User: Which surface of the target does this nanobody cover? The target is an MmcQ/YjbR family DNA-binding protein from an unclassified Devosia.

Target: MSEPIAARTDFSRVYTLAQAALSDEIMVKEGIAGPCIAYHDQIIAELRETGLLWLKCPADQKVLLLDISPDIYFETDELVGQDGVFIRMTTITDQELALRLSDALASSRRPLSRE

Starting nanobody: QVQLQESGGGLVQAGGSLTLSCAVSGLTDRVVVTGWFRQAPGKEREFVAAILRSFDNTYYTDSVKGRFTISRDNAKNTVFLQMNSLKPEDTAVYYCAAAEQVNINRPGDESQYDYWGQGTQVTVSS

Predicted starting complex, target first:
């Protein structure tokens, strides 16, 4: 019973922060693993399970996040060297999550050097 | 394909209450929002309320806030619109609609809604 409420709370939190912090063409849609926020064709955040958010993050940018805040950010072997980072939602503040969502949108609006 | 079937419409006295239901069936995996629109005679269809399927964020047009409540029963794939304190100006055909994606800042824009029910008549008499 508490886990379905917690999962709804998790994405509601992401949604509310995105709505307040991101002003443009942001869509809510259902991704492969769970609900997500997208900019055009690009998924910028996806709730993979209760408490676990995938966030679009350039591979070079996430190195610093992983080093400074390993209690918040982590990656799986499949993500090493790739864009994207996992966030432990129970440890990240609303202020930091809003900033990360804004960063993810900014990286989606600019063409990456190559696709 | 997604199919929507409304029920619960009818005649009710001003000040009364009515509950509309929308049964959602078919290939619903990508449906993220279900909502209600209404069209009064001679007027354009207008947004009433919407609810996101994976979580309970809700939206209402200003004229129904505090009087109408949208909710969902996930076990039955059904969305409800509880309408209280009804007024004659609430008289309309009410349509259930669903979409596979929705703009986070304009959830009431009907052009985003891919699937529509046939509508159910609500008539509020004085």
């Amino acid at each position: 019973m508490s886990e379905p409420i917690a999962a709804r709370t998790d994405f509601s939190r992401v949604y509310t922060l995105a709505q307040a912090a991101l002003s443009d063409e942001i869509m809510v849609k259902e991704g492969i693993a769970g609900p997500c926020i997208a900019y055009h064709d690009q998924i910028i955040a996806e709730l993979r399970e209760t408490g676990l958010l995938w966030l679009k993050c350039p591979a070079d940018q996430k190195v610093l996040l992983l080093d400074i805040s390993p209690d918040i950010y982590f990656e799986t072997d499949e993500l090493v060297g790739q864009d994207g980072v996992f966030i432990r939602m129970t440890t990240i503040t609303d202020q930091e999550l809003a900033l990360r969502l804004s960063d993810a949108l900014a990286s989606s609006r600019r063409p990456l050097s190559r696709e | 394909q997604v199919q929507l079937q409304e029920s619960g419409g009818g005649l009710v006295q001003a000040g009364g209450s009515l509950t509309l239901s929308c049964a959602v069936s078919g290939l619903t995996d990508r449906v993220v929002v279900t909502g209600w629109f209404r069209q009064a005679p001679g007027k354009e269809r207008e947004f009433v309320a919407a609810i996101l399927r994976s979580f309970d964020n809700t939206y209402y047009t200003d004229s129904v806030k505090g009087r109408f409540t949208i909710s969902r029963d996930n076990a039955k794939n059904t969305v409800f619109l509880q309408m209280n304190s009804l007024k004659p100006e609430d008289t309309a055909v009410y349509y259930c609609a669903a979409a596979e994606q929705v703009n986070i800042n304009r959830p009431g824009d009907e052009s985003q809604y891919d699937y529509w029910g046939q509508g159910t008549q609500v008539t509020v008499s004085s």

Reply: It covers a helix near the target's N-terminus, including Phe11, Tyr15 and Gln19, and a neighboring strand running from Met27 to Glu30. Numbering is sequential along each chain, with no antibody scheme applied. Every structure and binding outcome here is a computed prediction, not a measurement.

User: If you tried V32H with I104T in the binder, what outcome for binding would you anticipate?

Reply: A large predicted decline. In the starting binder, Val32 of CDR1 rests against the target's Lys29 and Glu30. Ile104 of CDR3 nestles among the target's Tyr15, Ala18, Gln19, Ile26 and Val28, while its backbone hydrogen-bonds to Tyr15, Gln19 and Ile26.

The mutant cannot be placed reliably, so its contacts are unknown. Threonine may be too small and polar for that mostly hydrophobic pocket, or histidine too bulky at 32, but their effects cannot be separated. The starting design remains the current lead.

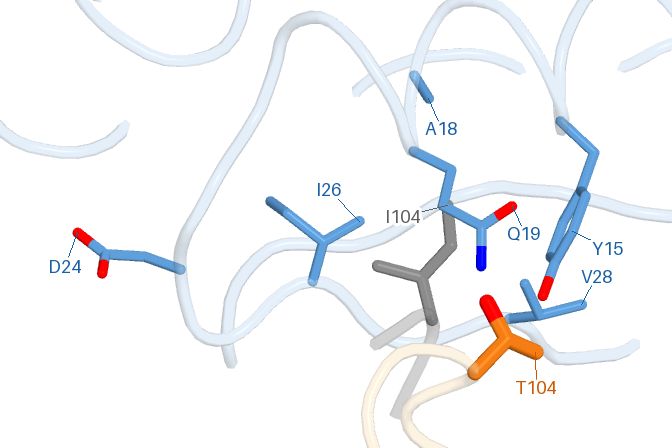
I104T, overlaid on the earlier pose, with the old side chain gray, the new one orange and target residues including Tyr15, Ile26 and Val28 blue. The close-ups each come from a single predicted structure, whose polar contacts are dashed; the text goes by what most predictions agree on, which may be fewer bonds.

User: Does N103Y sacrifice predicted binding strength?

Reply: No, modeled strength is preserved. The binder's Asn103, in CDR3, lies against the target's Met27. Tyrosine keeps that contact and also reaches the target's Glu25, so there seems to be room for a ring, though the extra contact brings no clear benefit. The substitution is not kept.

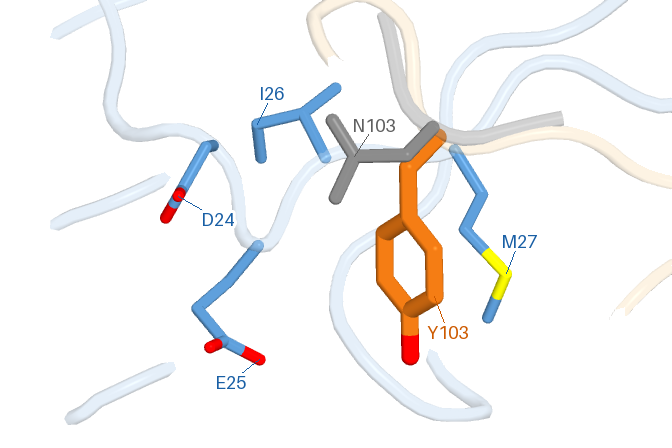
N103Y beside the target's Glu25, Ile26 and Met27.

User: Tell me whether F55L affects how the binder binds the target.

Reply: It doesn't appear to in the predictions. Phe55, in the binder's CDR2, touches the target's Phe11, Tyr15 and Val28. Leucine retains Phe11 and Tyr15 and trades Val28 for Ser12, while the binder's Ile104 loses its Ala18 contact and its hydrogen bond to Gln19. A smaller hydrophobic side chain apparently serves here too, but the current lead keeps phenylalanine.

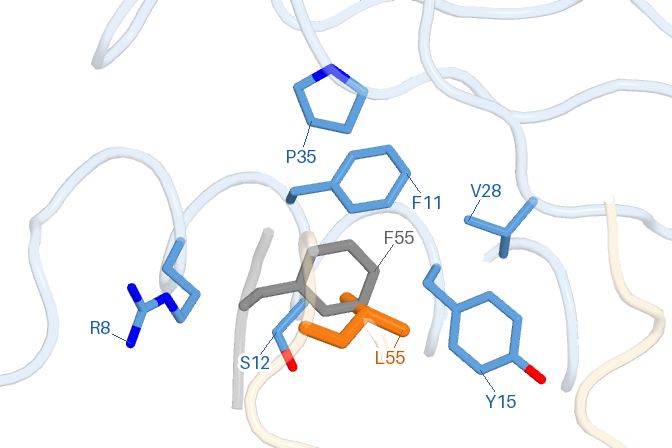
F55L with the target's Phe11, Ser12, Tyr15 and Val28.

User: What would you anticipate from I104F?

Reply: A decline in predicted binding. Of the target residues surrounding isoleucine, phenylalanine holds on to Tyr15 alone, through packing and a backbone hydrogen bond. The binder's Leu52 and Asn57 also lose touch with Tyr15. The ring is probably too large for the pocket, displacing its own backbone and disturbing CDR2. Ile104 stays.

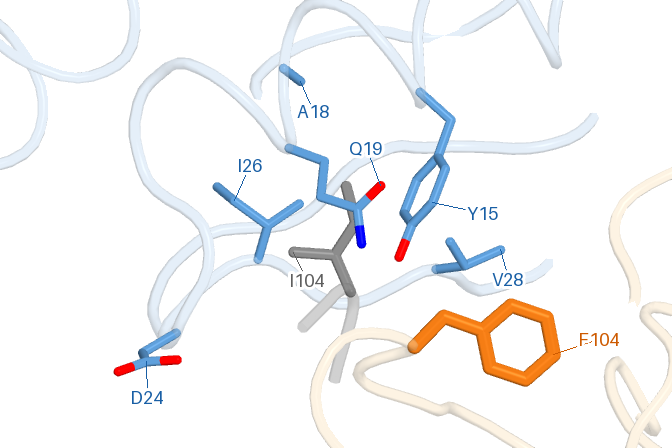
I104F with the target's Tyr15, Ala18, Gln19, Ile26 and Val28.

User: Does N105H cost any predicted binding strength?

Reply: No, predicted strength improves greatly. Asn105, in the binder's CDR3, only grazes the target's Gln19 and the loop from Leu22 to Asp24. Histidine settles against Gln19 and hydrogen-bonds to the backbone of Leu22. Its ring offers both a flat surface and polar nitrogens, which likely suits this junction of helix and loop. This mutant becomes the current lead.

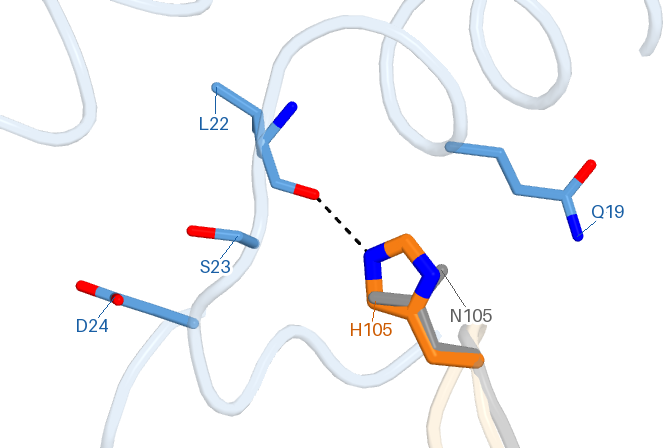
N105H near the target's Gln19, Leu22, Ser23 and Asp24.

User: Tell me whether I104L affects binding.

Reply: It seems to: modeled binding weakens. Leucine still meets the target's Tyr15, Ala18, Ile26 and Val28, but packing against Gln19 and the backbone hydrogen bond to Tyr15 disappear. So does the bond from the binder's Ser54 to the target's Glu30. Leucine matches isoleucine in size but branches farther from the backbone, suggesting that this pocket is sensitive to shape. The current lead is unchanged.

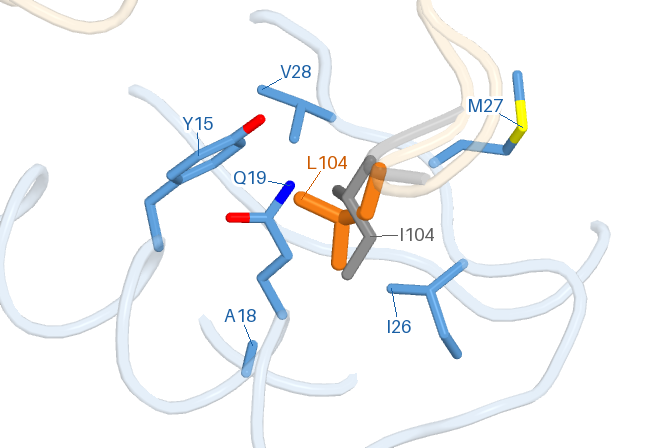
I104L among the target's Tyr15, Ala18, Gln19, Ile26 and Val28.

User: If you tried E100I, what would you expect?

Reply: Essentially no change in predicted binding. The binder's Glu100, in CDR3, only skims the target's Val28 and Lys29, and isoleucine is similarly remote from those and Glu30. Elsewhere, the binder's Phe55 gains contact with the target's Pro35, while framework Arg72 comes near the target's Arg8, a like charge. Position 100 looks too peripheral for this swap to matter, and glutamate stays.

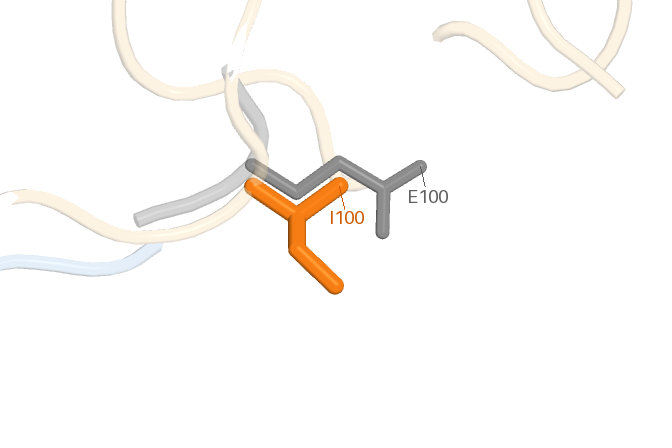
E100I, with no target residue near enough to be drawn.

User: Do N57M and I104E together sacrifice predicted strength?

Reply: Yes, a great deal of it, by the predictions. In the current lead, Asn57 of CDR2 hydrogen-bonds to the target's Ser12 and leans on Tyr15, while Ile104 fills its pocket. No trustworthy arrangement emerges for the mutant. Burying a charged glutamate among hydrophobic groups is a plausible cause, though methionine also gives up asparagine's polar amide and may contribute. Neither is carried forward.

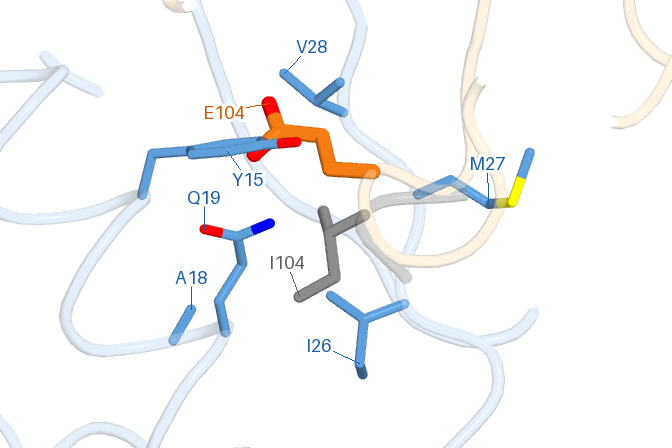
I104E, overlaid on the earlier pose, with the target's Tyr15, Ala18, Ile26 and Val28.

User: Tell me whether S54T with R106K affects binding.

Reply: The pair isn't predicted to. The binder's Ser54, in CDR2, hydrogen-bonds to the target's Glu30, whereas threonine merely brushes Glu3, Arg8, Glu30 and Pro35. In CDR3, Arg106 hardly reaches the target's Glu25, and lysine finds no lasting partner. Both substitutions are conservative, and the serine's bond seems dispensable in this setting. The current lead stays as it is.

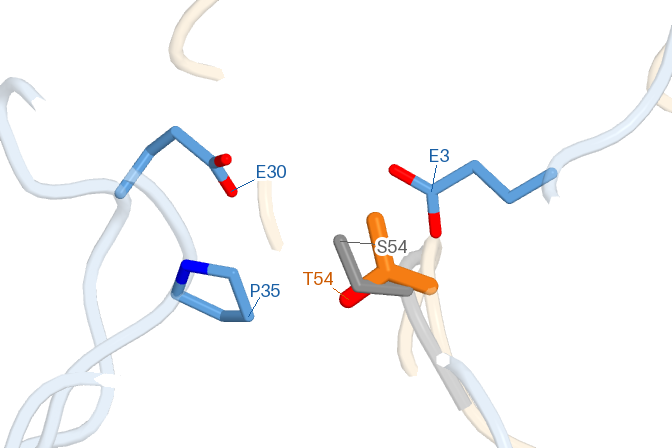
S54T near the target's Glu3, Glu30 and Pro35.

User: What outcome would you anticipate for N103P?

Reply: An improvement in predicted binding. Proline keeps asparagine's contact with the target's Met27 and adds Glu25, and the binder's His105 gains a hydrogen bond to the backbone of the target's Gln19.

Tyrosine reaches the same target residues without benefit, albeit in the starting design, so touching Glu25 is unlikely to be the whole explanation. Proline restricts the backbone and may hold CDR3 in a shape that fits the target. N103P joins N105H in the current lead.

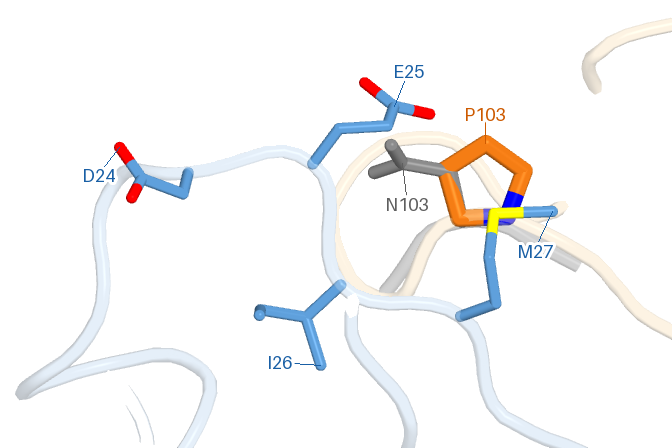
N103P beside the target's Glu25, Ile26 and Met27.

User: Does combining S54E and R106Y sacrifice predicted strength?

Reply: Yes, modeled strength falls. In the current lead, Ser54 hydrogen-bonds to the target's Glu3 and Glu30 and touches Pro35, and Arg106 now forms a salt bridge with the target's Glu25. Glutamate at 54 only grazes the target's Arg8, and tyrosine at 106 makes no stable contact.

The binder's Val32 and Phe55 also let go of Val28 and Tyr15, respectively, although its Gln101 picks up Lys29 and its His105 picks up Ser23. Both substitutions make the binder more negative beside acidic target residues, so either could be responsible. Both are dropped.

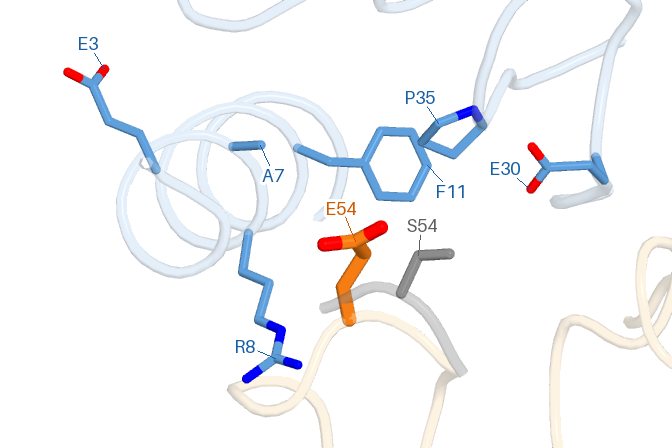
S54E with the target's Glu3, Arg8, Glu30 and Pro35.

User: Tell me whether V32A changes how the binder binds.

Reply: Not appreciably, according to the predictions. The binder's Val32 now spans the target's Val28, Lys29 and Glu30, while the shorter alanine reaches only Lys29. The missing contacts apparently contribute little. The current lead retains valine.

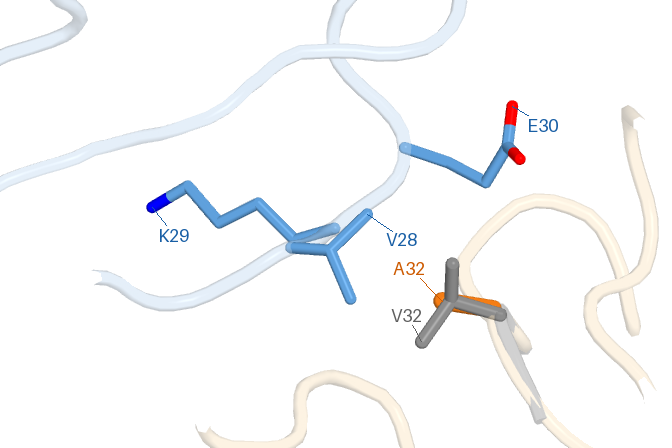
V32A beside the target's Val28, Lys29 and Glu30.

User: If you tried H105G, what would you anticipate?

Reply: A predicted decline. The binder's His105 rests on the target's Gln19 and hydrogen-bonds to the backbones of Gln19 and Leu22. Glycine offers only a backbone bond to Tyr15. The binder's Ile104 gains contact with the target's Ile37, but its Asn57 loses Ser12 and Tyr15, and its Tyr59 loses a bond to Gln19. Removing the ring and loosening the loop probably both matter. Histidine stays.

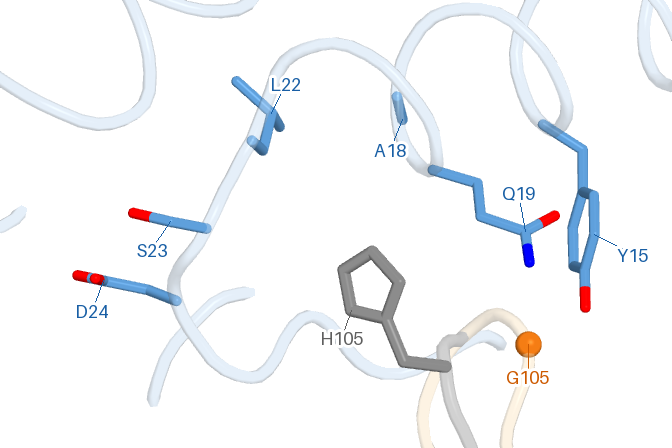
H105G with the target's Tyr15, Gln19 and Leu22.

User: Does Q112L give up any predicted binding strength?

Reply: Yes, the predicted loss is large. Gln112, in the binder's CDR3, lies against the target's Met27, whereas leucine has no persistent contact. The binder's Pro103 and Arg106 both lose the target's Glu25, breaking the salt bridge, and its Phe55 loses Tyr15, though its His105 gains Ser23. Glutamine may support the conformation of CDR3, since its direct contact hardly explains so large an effect. It is retained.

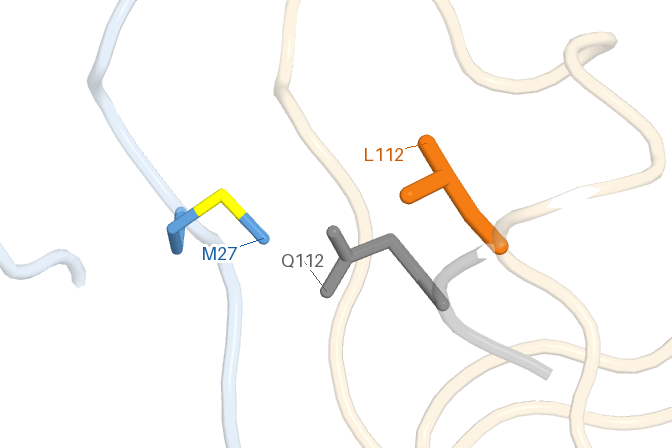
Q112L near the target's Met27.

User: Tell me whether L52F with N57V affects binding.

Reply: It seems to: predicted binding improves. Leu52, in the binder's CDR2, touches the target's Tyr15, and phenylalanine extends that to Val28. Valine at 57 replaces asparagine's hydrogen bond to the target's Ser12 with packing, and stays against Tyr15.

The binder's Asp56 gains contact with the target's Arg8 and a backbone hydrogen bond to Ser12, although the binder's Arg72 also brings its positive charge near Arg8. Fuller hydrophobic cover around Tyr15 may explain the gain, but neither substitution can be credited alone. Both enter the current lead.

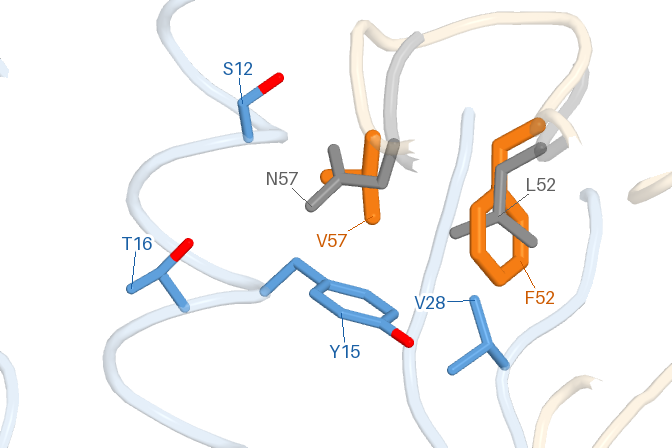
L52F and N57V with the target's Ser12, Tyr15, Thr16 and Val28.

User: What would you expect from D29K with D56N?

Reply: Essentially no change in modeled binding. Position 29, in the binder's CDR1, only skirts the target's Glu30 with either charge. Asparagine at 56 gives up the Arg8 contact, and its backbone bonds to the target's Asp10 instead of Ser12. The binder's Phe55 also loses Arg8, while its Arg72 no longer sits near that like charge. These effects may offset each other. Neither substitution is kept.

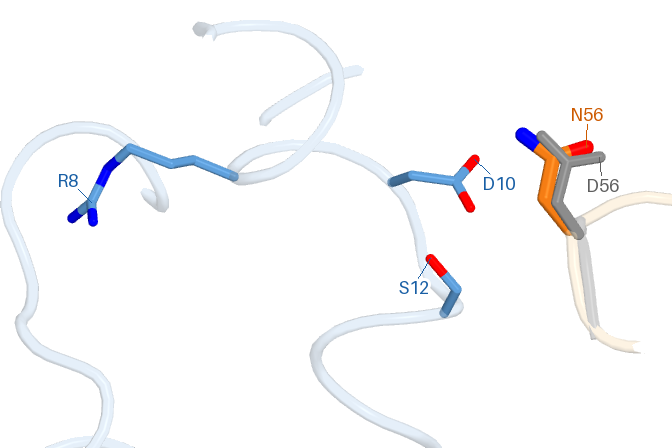
D56N near the target's Arg8, Asp10 and Ser12.

User: Which design comes out best overall?

Reply: The one carrying L52F, N57V, N103P and N105H. It is predicted to bind far better than the starting nanobody, and its interface is modeled with confidence.

Final design: QVQLQESGGGLVQAGGSLTLSCAVSGLTDRVVVTGWFRQAPGKEREFVAAIFRSFDVTYYTDSVKGRFTISRDNAKNTVFLQMNSLKPEDTAVYYCAAAEQVPIHRPGDESQYDYWGQGTQVTVSS

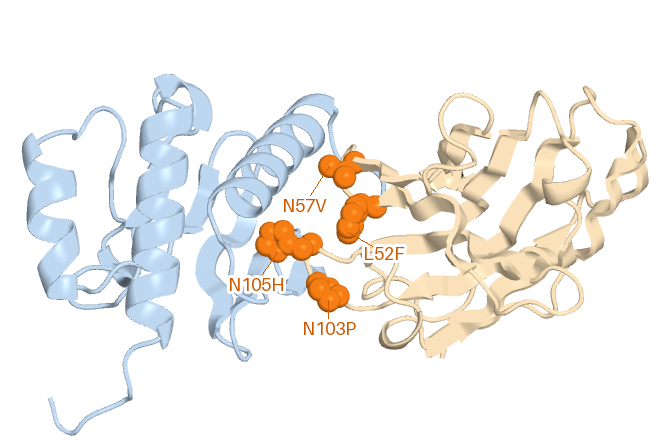
The whole final complex, with the target pale blue, the binder pale orange and side chains that differ from the start as orange spheres.

User: What does this target want from a binder?

Reply: The predictions favor a CDR3 that pairs its backbone, at positions 102 and 104, with the target's Val28 and Ile26, and places isoleucine at 104 in the pocket between helix and strand. Around it they favor proline at 103, histidine at 105 to reach the backbone of the target's Gln19 and Leu22, and glutamine at 112 beside Met27. The binder's Arg106 complements the target's Glu25, though its own contribution is not isolated.

In CDR2, they favor hydrophobic side chains around the target's Tyr15: phenylalanine at 52 together with valine at 57, and phenylalanine or leucine at 55. A small hydroxyl-bearing residue is accepted at 54, as are alanine at 32 in CDR1 and isoleucine at 100 in CDR3.

They argue against a ring or different branching at 104, glycine at 105 and leucine at 112. Polar or charged residues at 104, and added negative charge facing the target's glutamates, also look unfavorable, although that evidence comes only from paired substitutions.